User: Which surface of the HicB-like antitoxin domain-containing protein from bacteria does this antibody Fv cover?

Target: MKGKYKIIIEWSQEDNAFVVSLPDIEVMQPCTHGESYQEALENAQDVLELLEEVYKQEEKSLPQPTFYG

Starting design: VH: EVQLVQSGAEVKKPGASVKVSCKASGYTFTDYNMHWVRQAPGQGLEWIGYINIMAGLSTYRRKFQGRVTMTADTSTSTVYMELSSLRSEDTAVYYCARGRRRRAPFDYWGQGTLVTVSS VL: DVQVTQSPSSLSASVGDRVTITCRSSQSLLDSNGKNYLSWYLHKPGKAPQLLIYEASNRASGVPDRFSGSGSGTDFTLTISSLQPEDFATYYCQQSLSRQWTFGQGTKVEIK

The two are predicted to dock like this:
Amino acid sequence: MKGKYKIIIEWSQEDNAFVVSLPDIEVMQPCTHGESYQEALENAQDVLELLEEVYKQEEKSLPQPTFYG
Amino acid sequence: EVQLVQSGAEVKKPGASVKVSCKASGYTFTDYNMHWVRQAPGQGLEWIGYINIMAGLSTYRRKFQGRVTMTADTSTSTVYMELSSLRSEDTAVYYCARGRRRRAPFDYWGQGTLVTVSS
Amino acid sequence: DVQVTQSPSSLSASVGDRVTITCRSSQSLLDSNGKNYLSWYLHKPGKAPQLLIYEASNRASGVPDRFSGSGSGTDFTLTISSLQPEDFATYYCQQSLSRQWTFGQGTKVEIK
């Protein structure tokens, strides 16, 4: 994954898990989760890789990331 | 107990569409991807595509792109596979199968749904 | 695409025989994490496929210890140490390294 997309990892008390949101991306949110920060990040990267494949199959351009500042 | 229960057999004419359901129980539905695999008479197993249920993203084997759509309904814990523009070579048993992660094995499978495409 | 090819296509065996099935991949299935993403399934007509082995050598839950998997990279083997009546079935290898999952053509194990 080469994009510079925002990844937000938050503890969910209700789900007893770290949930992941990708605010630059039009997917269901939260889009994945993990039992640790590392697992949540790995799963977020997998979602981004899948997104790239989906956009390629649909011949769409990936959305532009938003940056700090 | 993990169960994947599929809809019943279908008989279709060429050019029609079929929508097969797979209802999951016994586990957290959104924690797993759902794959679809088919077996035509006298043939081996053929992967069709999968859905990452939590993200709502699907990708397909290239030969099925444009003819297959996979969706999920989290309120009923059900995945659907719709195959359009049916041909006689689409006659097969269609299975759903779950996988925990991207590289995981398919540890539980549905019972299969026979789809017959004939004139 | 990653292709996996099984050998033999079929075999005849008796109860108690040792059976060996091979699977060869067109690309290495060994990932940088040291795992081989190759699984084995058993399939009987009218039944759902059943997972036997994952990551080349790990038995799935409830699978008898007469089933073992081995190999790394491109060459993999499923061994049934003493064939039982319930083991007459078709066996498939599957790679899960690529996002285009592929199965071998199958190996039918028939009663002699």

Expert: It covers a helical face, where acidic residues border hydrophobic Val47, Leu50 and Leu51, and a neighboring strand from Cys31 to His33. Heavy CDR2 lies across the strand and hydrophobic patch, while both CDR3 loops bring arginines to the acids. Every structure and outcome here is computed, and none comes from a binding measurement.

Numbering runs sequentially along each chain. Binder residues are marked heavy or light, and all others belong to the target.

User: With the start as the working design, what does heavy S58T do?

Expert: It is predicted to be deleterious. Heavy Ser58 only grazes target Val54, and threonine grazes Leu50 as well. Such marginal contacts do not explain the loss.

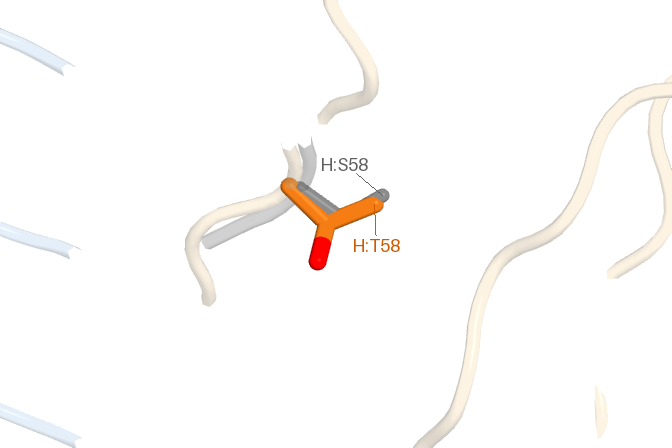
Heavy S58T is shown with the old side chain gray and the new one orange; target residues, blue in other close-ups, are too distant to appear. The close-ups each come from a single predicted structure, whose polar contacts are dashed; the text goes by what most predictions agree on, which may be fewer bonds.

User: What about heavy M54L/A55L/G99N?

Expert: This mutant is predicted to be neutral and is not kept. Heavy Leu54 meets Met28 instead of the stretch from Pro30 to His33. Heavy Leu55 touches Cys31 and Val47 but lacks alanine's backbone hydrogen bonds to Met28 and Cys31. Heavy position 99 makes no lasting contact either way. A new salt bridge from heavy Arg102 to Glu49 may help offset the losses.

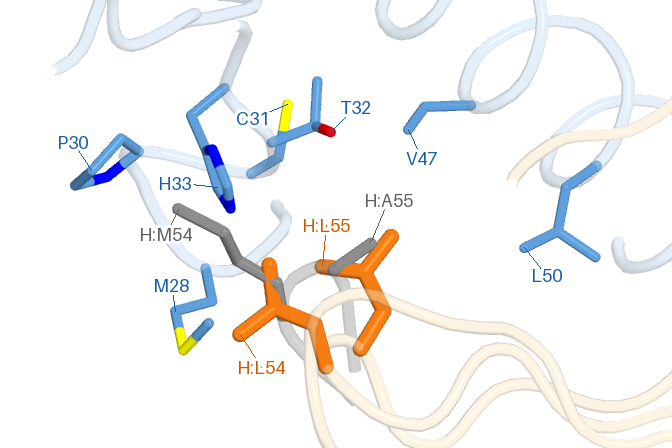
Heavy M54L/A55L is shown with target Met28, Pro30 to His33, Val47 and Leu50.

User: And heavy L57I/S58P/T59V?

Expert: Predicted binding is far weaker. In the working design, heavy Leu57 nestles against Val27, Leu50 and Leu51, and heavy Thr59 hydrogen-bonds to Gln57. The mutant cannot be placed reliably, so distortion by proline is only one possibility.

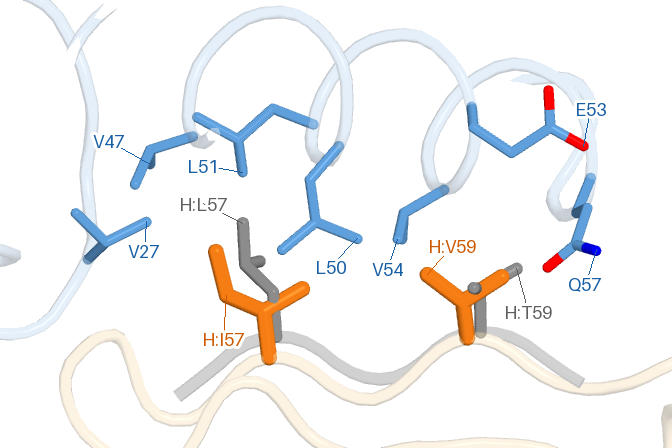
Heavy L57I/T59V is shown with target Val27, Leu50, Leu51 and Gln57.

User: How does heavy D31F/Y50R/M54H fare?

Expert: It is expected to reduce affinity sharply. The edits replace heavy Asp31, which hydrogen-bonds to His33, heavy Tyr50, which rests on Leu50, and heavy Met54 along the strand. Charge beside Leu50 could be costly, but the mutant's position is too uncertain to tell.

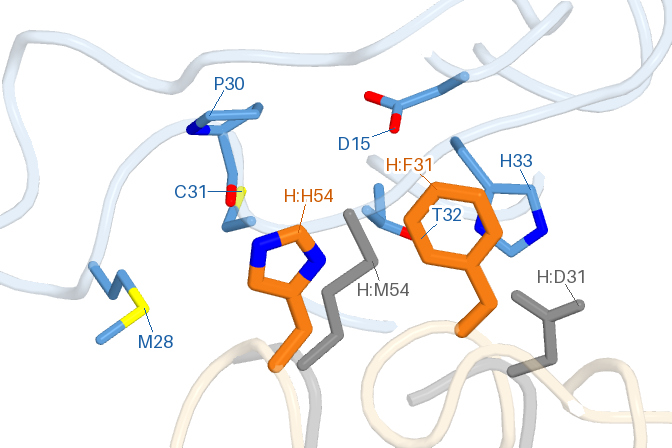
Heavy D31F/M54H is shown with target Asp15 and Pro30 to His33.

User: What happens with heavy A55F alone?

Expert: It is predicted to be very harmful. The ring reaches Val27, Cys31, Val47 and Leu51, but the backbone hydrogen bonds disappear, and heavy Met54 and heavy Leu57 lose contacts. Leucine here also lost those bonds in a neutral mutant, so the rigid ring's disturbance of its neighbors may matter more.

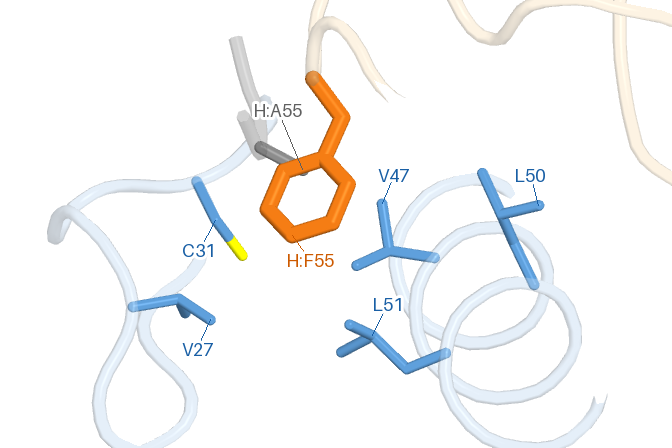
Heavy A55F is shown among target Val27, Cys31, Val47, Leu50 and Leu51.

User: And heavy D31N/A55V with light R99K?

Expert: Predicted binding is weaker. Heavy Asn31 keeps the His33 hydrogen bond, but heavy Val55 loses the backbone pairing. Light Arg99 forms salt bridges with Asp46 and Glu49 and leans on Leu50, whereas lysine pairs only with Glu53. Either loss could contribute.

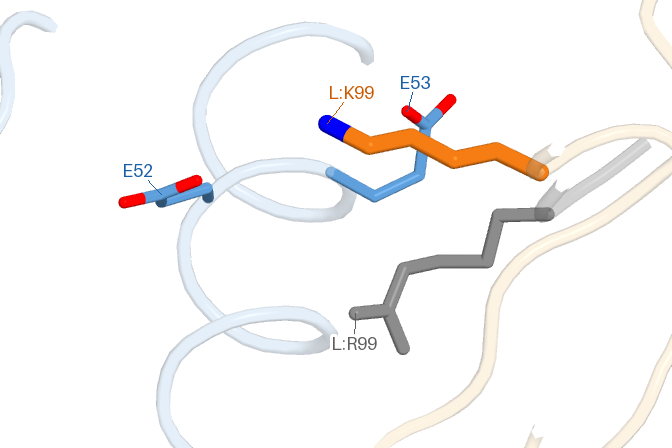
Light R99K is shown near target Glu52 and Glu53, with the old binder laid onto the new pose.

User: What about heavy M54L/S58T/R102K?

Expert: The combination is predicted to be strongly deleterious. Heavy Lys102 gains salt bridges to Asp46 and Glu49, but heavy Leu54 loses His33, and heavy Thr58 stays peripheral. Nearby, heavy Ala55 releases Cys31 and Val47, and heavy Thr59 loses its Gln57 bond. Added charge pairing apparently cannot compensate for a loosened heavy CDR2.

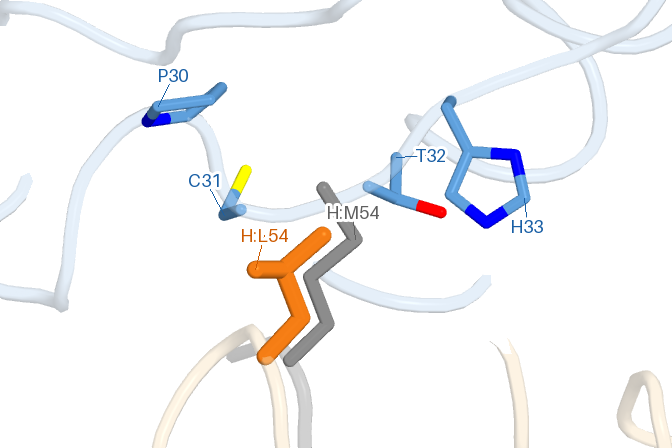
Heavy M54L is shown beside target Pro30 to His33.

User: What does light R99Y do?

Expert: It is predicted to be harmless, though no improvement, so it is not kept. Tyrosine gives up the salt bridges, lies against Glu49, Leu50 and Glu53, and hydrogen-bonds to the Leu50 backbone. This suggests that covering the helix can substitute for charge here.

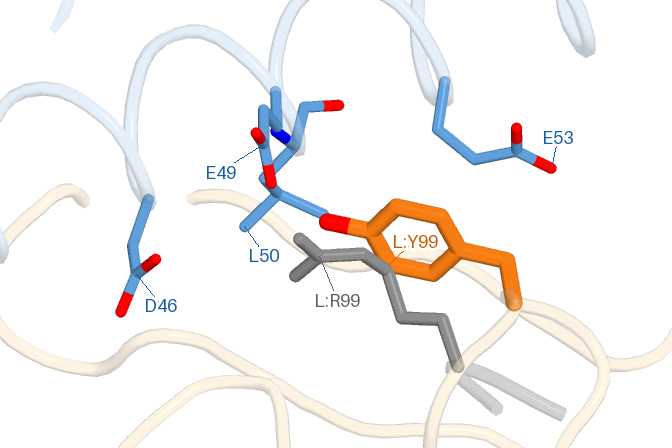
Light R99Y is shown with target Asp46, Glu49, Leu50 and Glu53.

User: And heavy N52P/M54L/S58A?

Expert: Predicted binding is much weaker. Heavy Asn52 normally touches Leu50, and proline might reshape the loop that follows it. With no dependable model of this complex, the cause stays open.

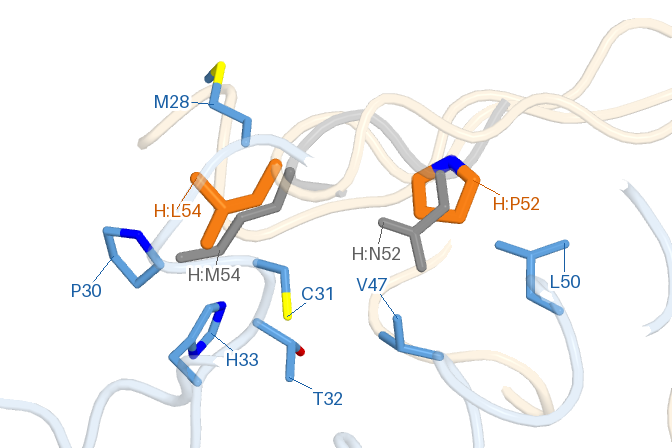
Heavy N52P/M54L is shown with target Pro30 to His33, Val47 and Leu50.

User: How does heavy T30R fare?

Expert: It is predicted to be beneficial and joins the working design. Heavy Thr30 has no stable partner, while the longer, positive arginine reaches Asp15 in a target loop. That salt bridge plausibly explains the gain. Elsewhere, heavy Arg102 gains a bridge to Asp46, and heavy Arg101 loses its Asn43 hydrogen bond.

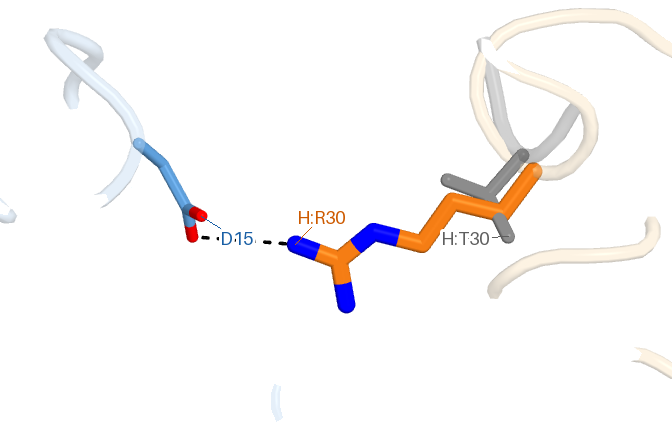
Heavy T30R is shown with target Asp15.

User: What about heavy D31H/M54L/T59L?

Expert: The mutant is predicted to be neutral, so the working design stands. Heavy His31 touches Asp15 and His33 without the former hydrogen bond, and heavy Leu54 covers only Cys31 and Thr32. Heavy Leu59 trades its Gln57 hydrogen bond for broader contact along the helix. These changes may roughly cancel.

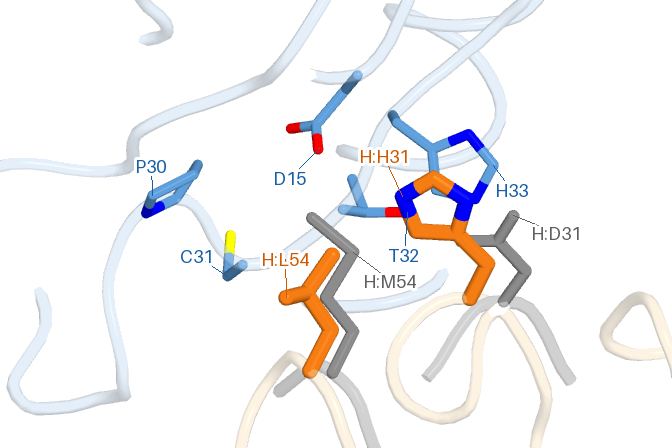
Heavy D31H/M54L is shown with target Asp15 and Pro30 to His33.

User: And heavy D31P/R102Y with light R99K?

Expert: This is expected to reduce affinity greatly. Heavy Pro31 loses the His33 hydrogen bond, and heavy Arg30 loses Asp15. Heavy Tyr102 hydrogen-bonds to Asp46 and Glu49, but neither it nor light Lys99 retains the arginines' salt bridges. Poorer charge pairing is a plausible cause.

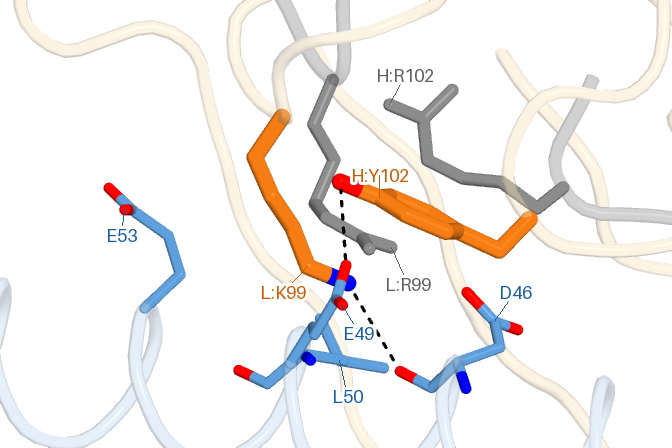
Heavy R102Y and light R99K are shown with target Asp46, Glu49, Leu50 and Glu53.

User: What happens with heavy N52R/G56T/S58I?

Expert: It is predicted to be severely harmful. Heavy Asn52 sits against Leu50, while heavy Gly56 and heavy Ser58 merely skim Met28 and Val54. Larger residues may crowd or strain the loop, although no trustworthy placement emerges to confirm that.

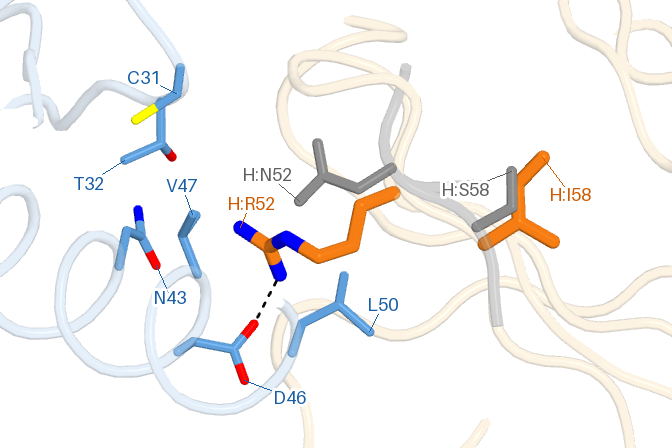
Heavy N52R/S58I is shown with target Cys31, Asp46, Val47 and Leu50.

User: And heavy D31S/M54E/S58A?

Expert: Predicted binding is stronger, and all three edits are carried forward. Heavy Glu54 still lies along the strand and adds a hydrogen bond to His33, as does heavy Arg30. Heavy Ser31 preserves its own bond to His33, and heavy Ala58 remains marginal. Surrounding the histidine with polar partners may be the advantage, but no edit is isolated.

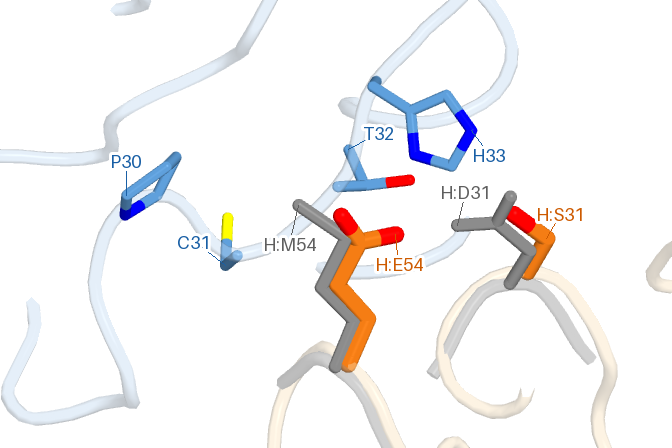
Heavy D31S/M54E is shown beside target Pro30 to His33.

User: What about heavy N52H/G99N with light W101I?

Expert: Predicted binding is about the same, and the mutant is set aside. Heavy His52 adds Val47 to its Leu50 contact, while the other two positions have no persistent target contact before or after. New salt bridges to Glu49 and Glu53 elsewhere bring no evident gain.

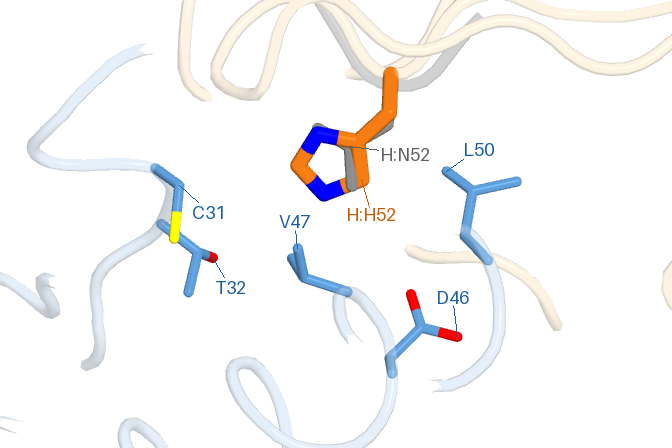
Heavy N52H is shown with target Cys31, Thr32, Asp46, Val47 and Leu50.

User: And heavy G99N with light R99I/W101I?

Expert: This mutant is expected to enhance affinity and becomes the working design. Light Ile99 gives up arginine's salt bridges for nonpolar contact with Glu49, Leu50 and Glu53. Heavy Asn99 and light Ile101 still have no stable target partner. Heavy Arg101 shifts from Glu39 to Glu42, heavy Arg100 takes over Glu39, and heavy Arg30 loses its Asp15 bridge. Isoleucine may suit the surface around Leu50, though the credit belongs to the combination.

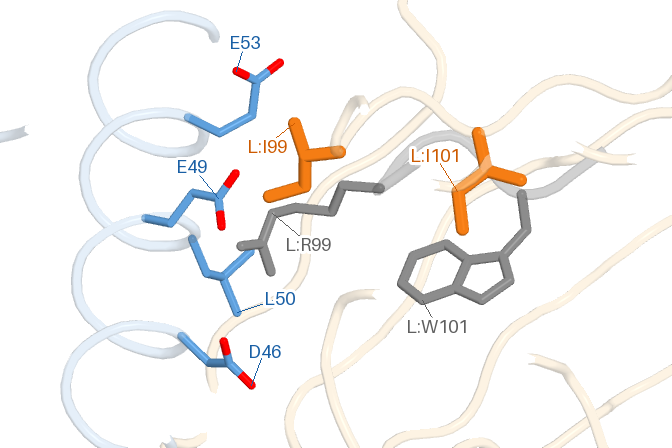
Light R99I/W101I is shown with target Asp46, Glu49, Leu50 and Glu53.

User: What does heavy L57G do?

Expert: It is predicted to be deleterious and is dropped. Leucine fills the space between Val27, Leu50 and Leu51, whereas glycine scarcely reaches Leu50. Lost hydrophobic burial is the likely cost.

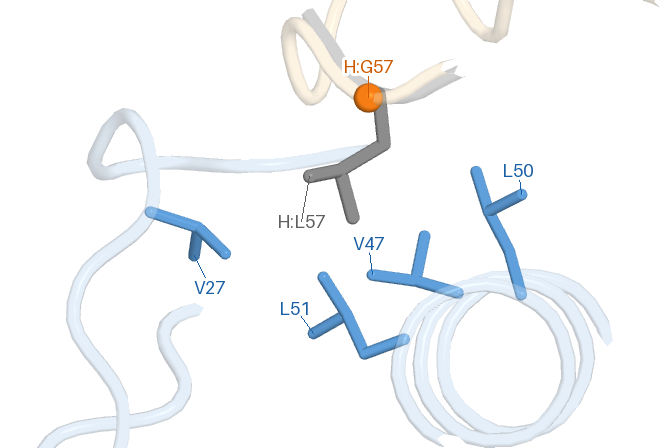
Heavy L57G is shown with target Val27, Val47, Leu50 and Leu51.

User: Which design is best overall?

Expert: It carries heavy T30R/D31S/M54E/S58A/G99N and light R99I/W101I. Its predicted binding is far stronger than the starting design's, and its interface is modelled with confidence.

Final design: VH: EVQLVQSGAEVKKPGASVKVSCKASGYTFRSYNMHWVRQAPGQGLEWIGYINIEAGLATYRRKFQGRVTMTADTSTSTVYMELSSLRSEDTAVYYCARNRRRRAPFDYWGQGTLVTVSS VL: DVQVTQSPSSLSASVGDRVTITCRSSQSLLDSNGKNYLSWYLHKPGKAPQLLIYEASNRASGVPDRFSGSGSGTDFTLTISSLQPEDFATYYCQQSLSIQITFGQGTKVEIK

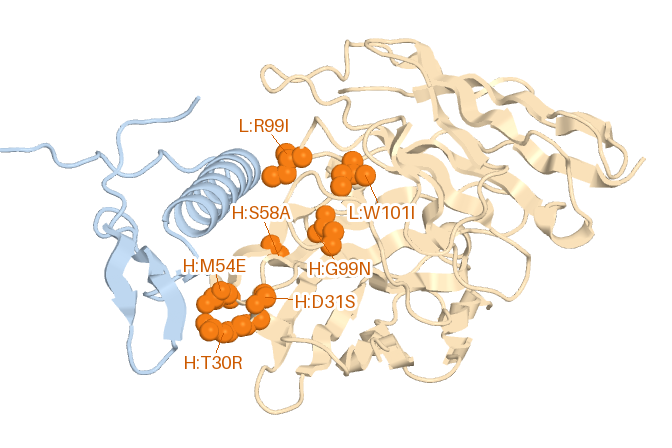
The final complex is shown with the target pale blue, the binder pale orange and side chains that differ from the start as orange spheres.

User: What does this target want from a binder?

Expert: The predictions favor hydrogen-bonding side chains around target His33, supplied by heavy Arg30, heavy Ser31 and heavy Glu54, with heavy Ala55 pairing its backbone with Cys31. Around Leu50 they favor nonpolar cover from heavy Tyr50, heavy Leu57 and light Ile99, with heavy Thr59 bonding to Gln57 nearby. The heavy arginines at 100 to 102 complement Glu39, Glu42, Asp46 and Glu49.

They argue against phenylalanine at heavy 55, glycine at heavy 57 and threonine at heavy 58. With less certainty, because the edits come in groups, they also disfavor prolines in the contacting heavy loops and replacing heavy Arg102.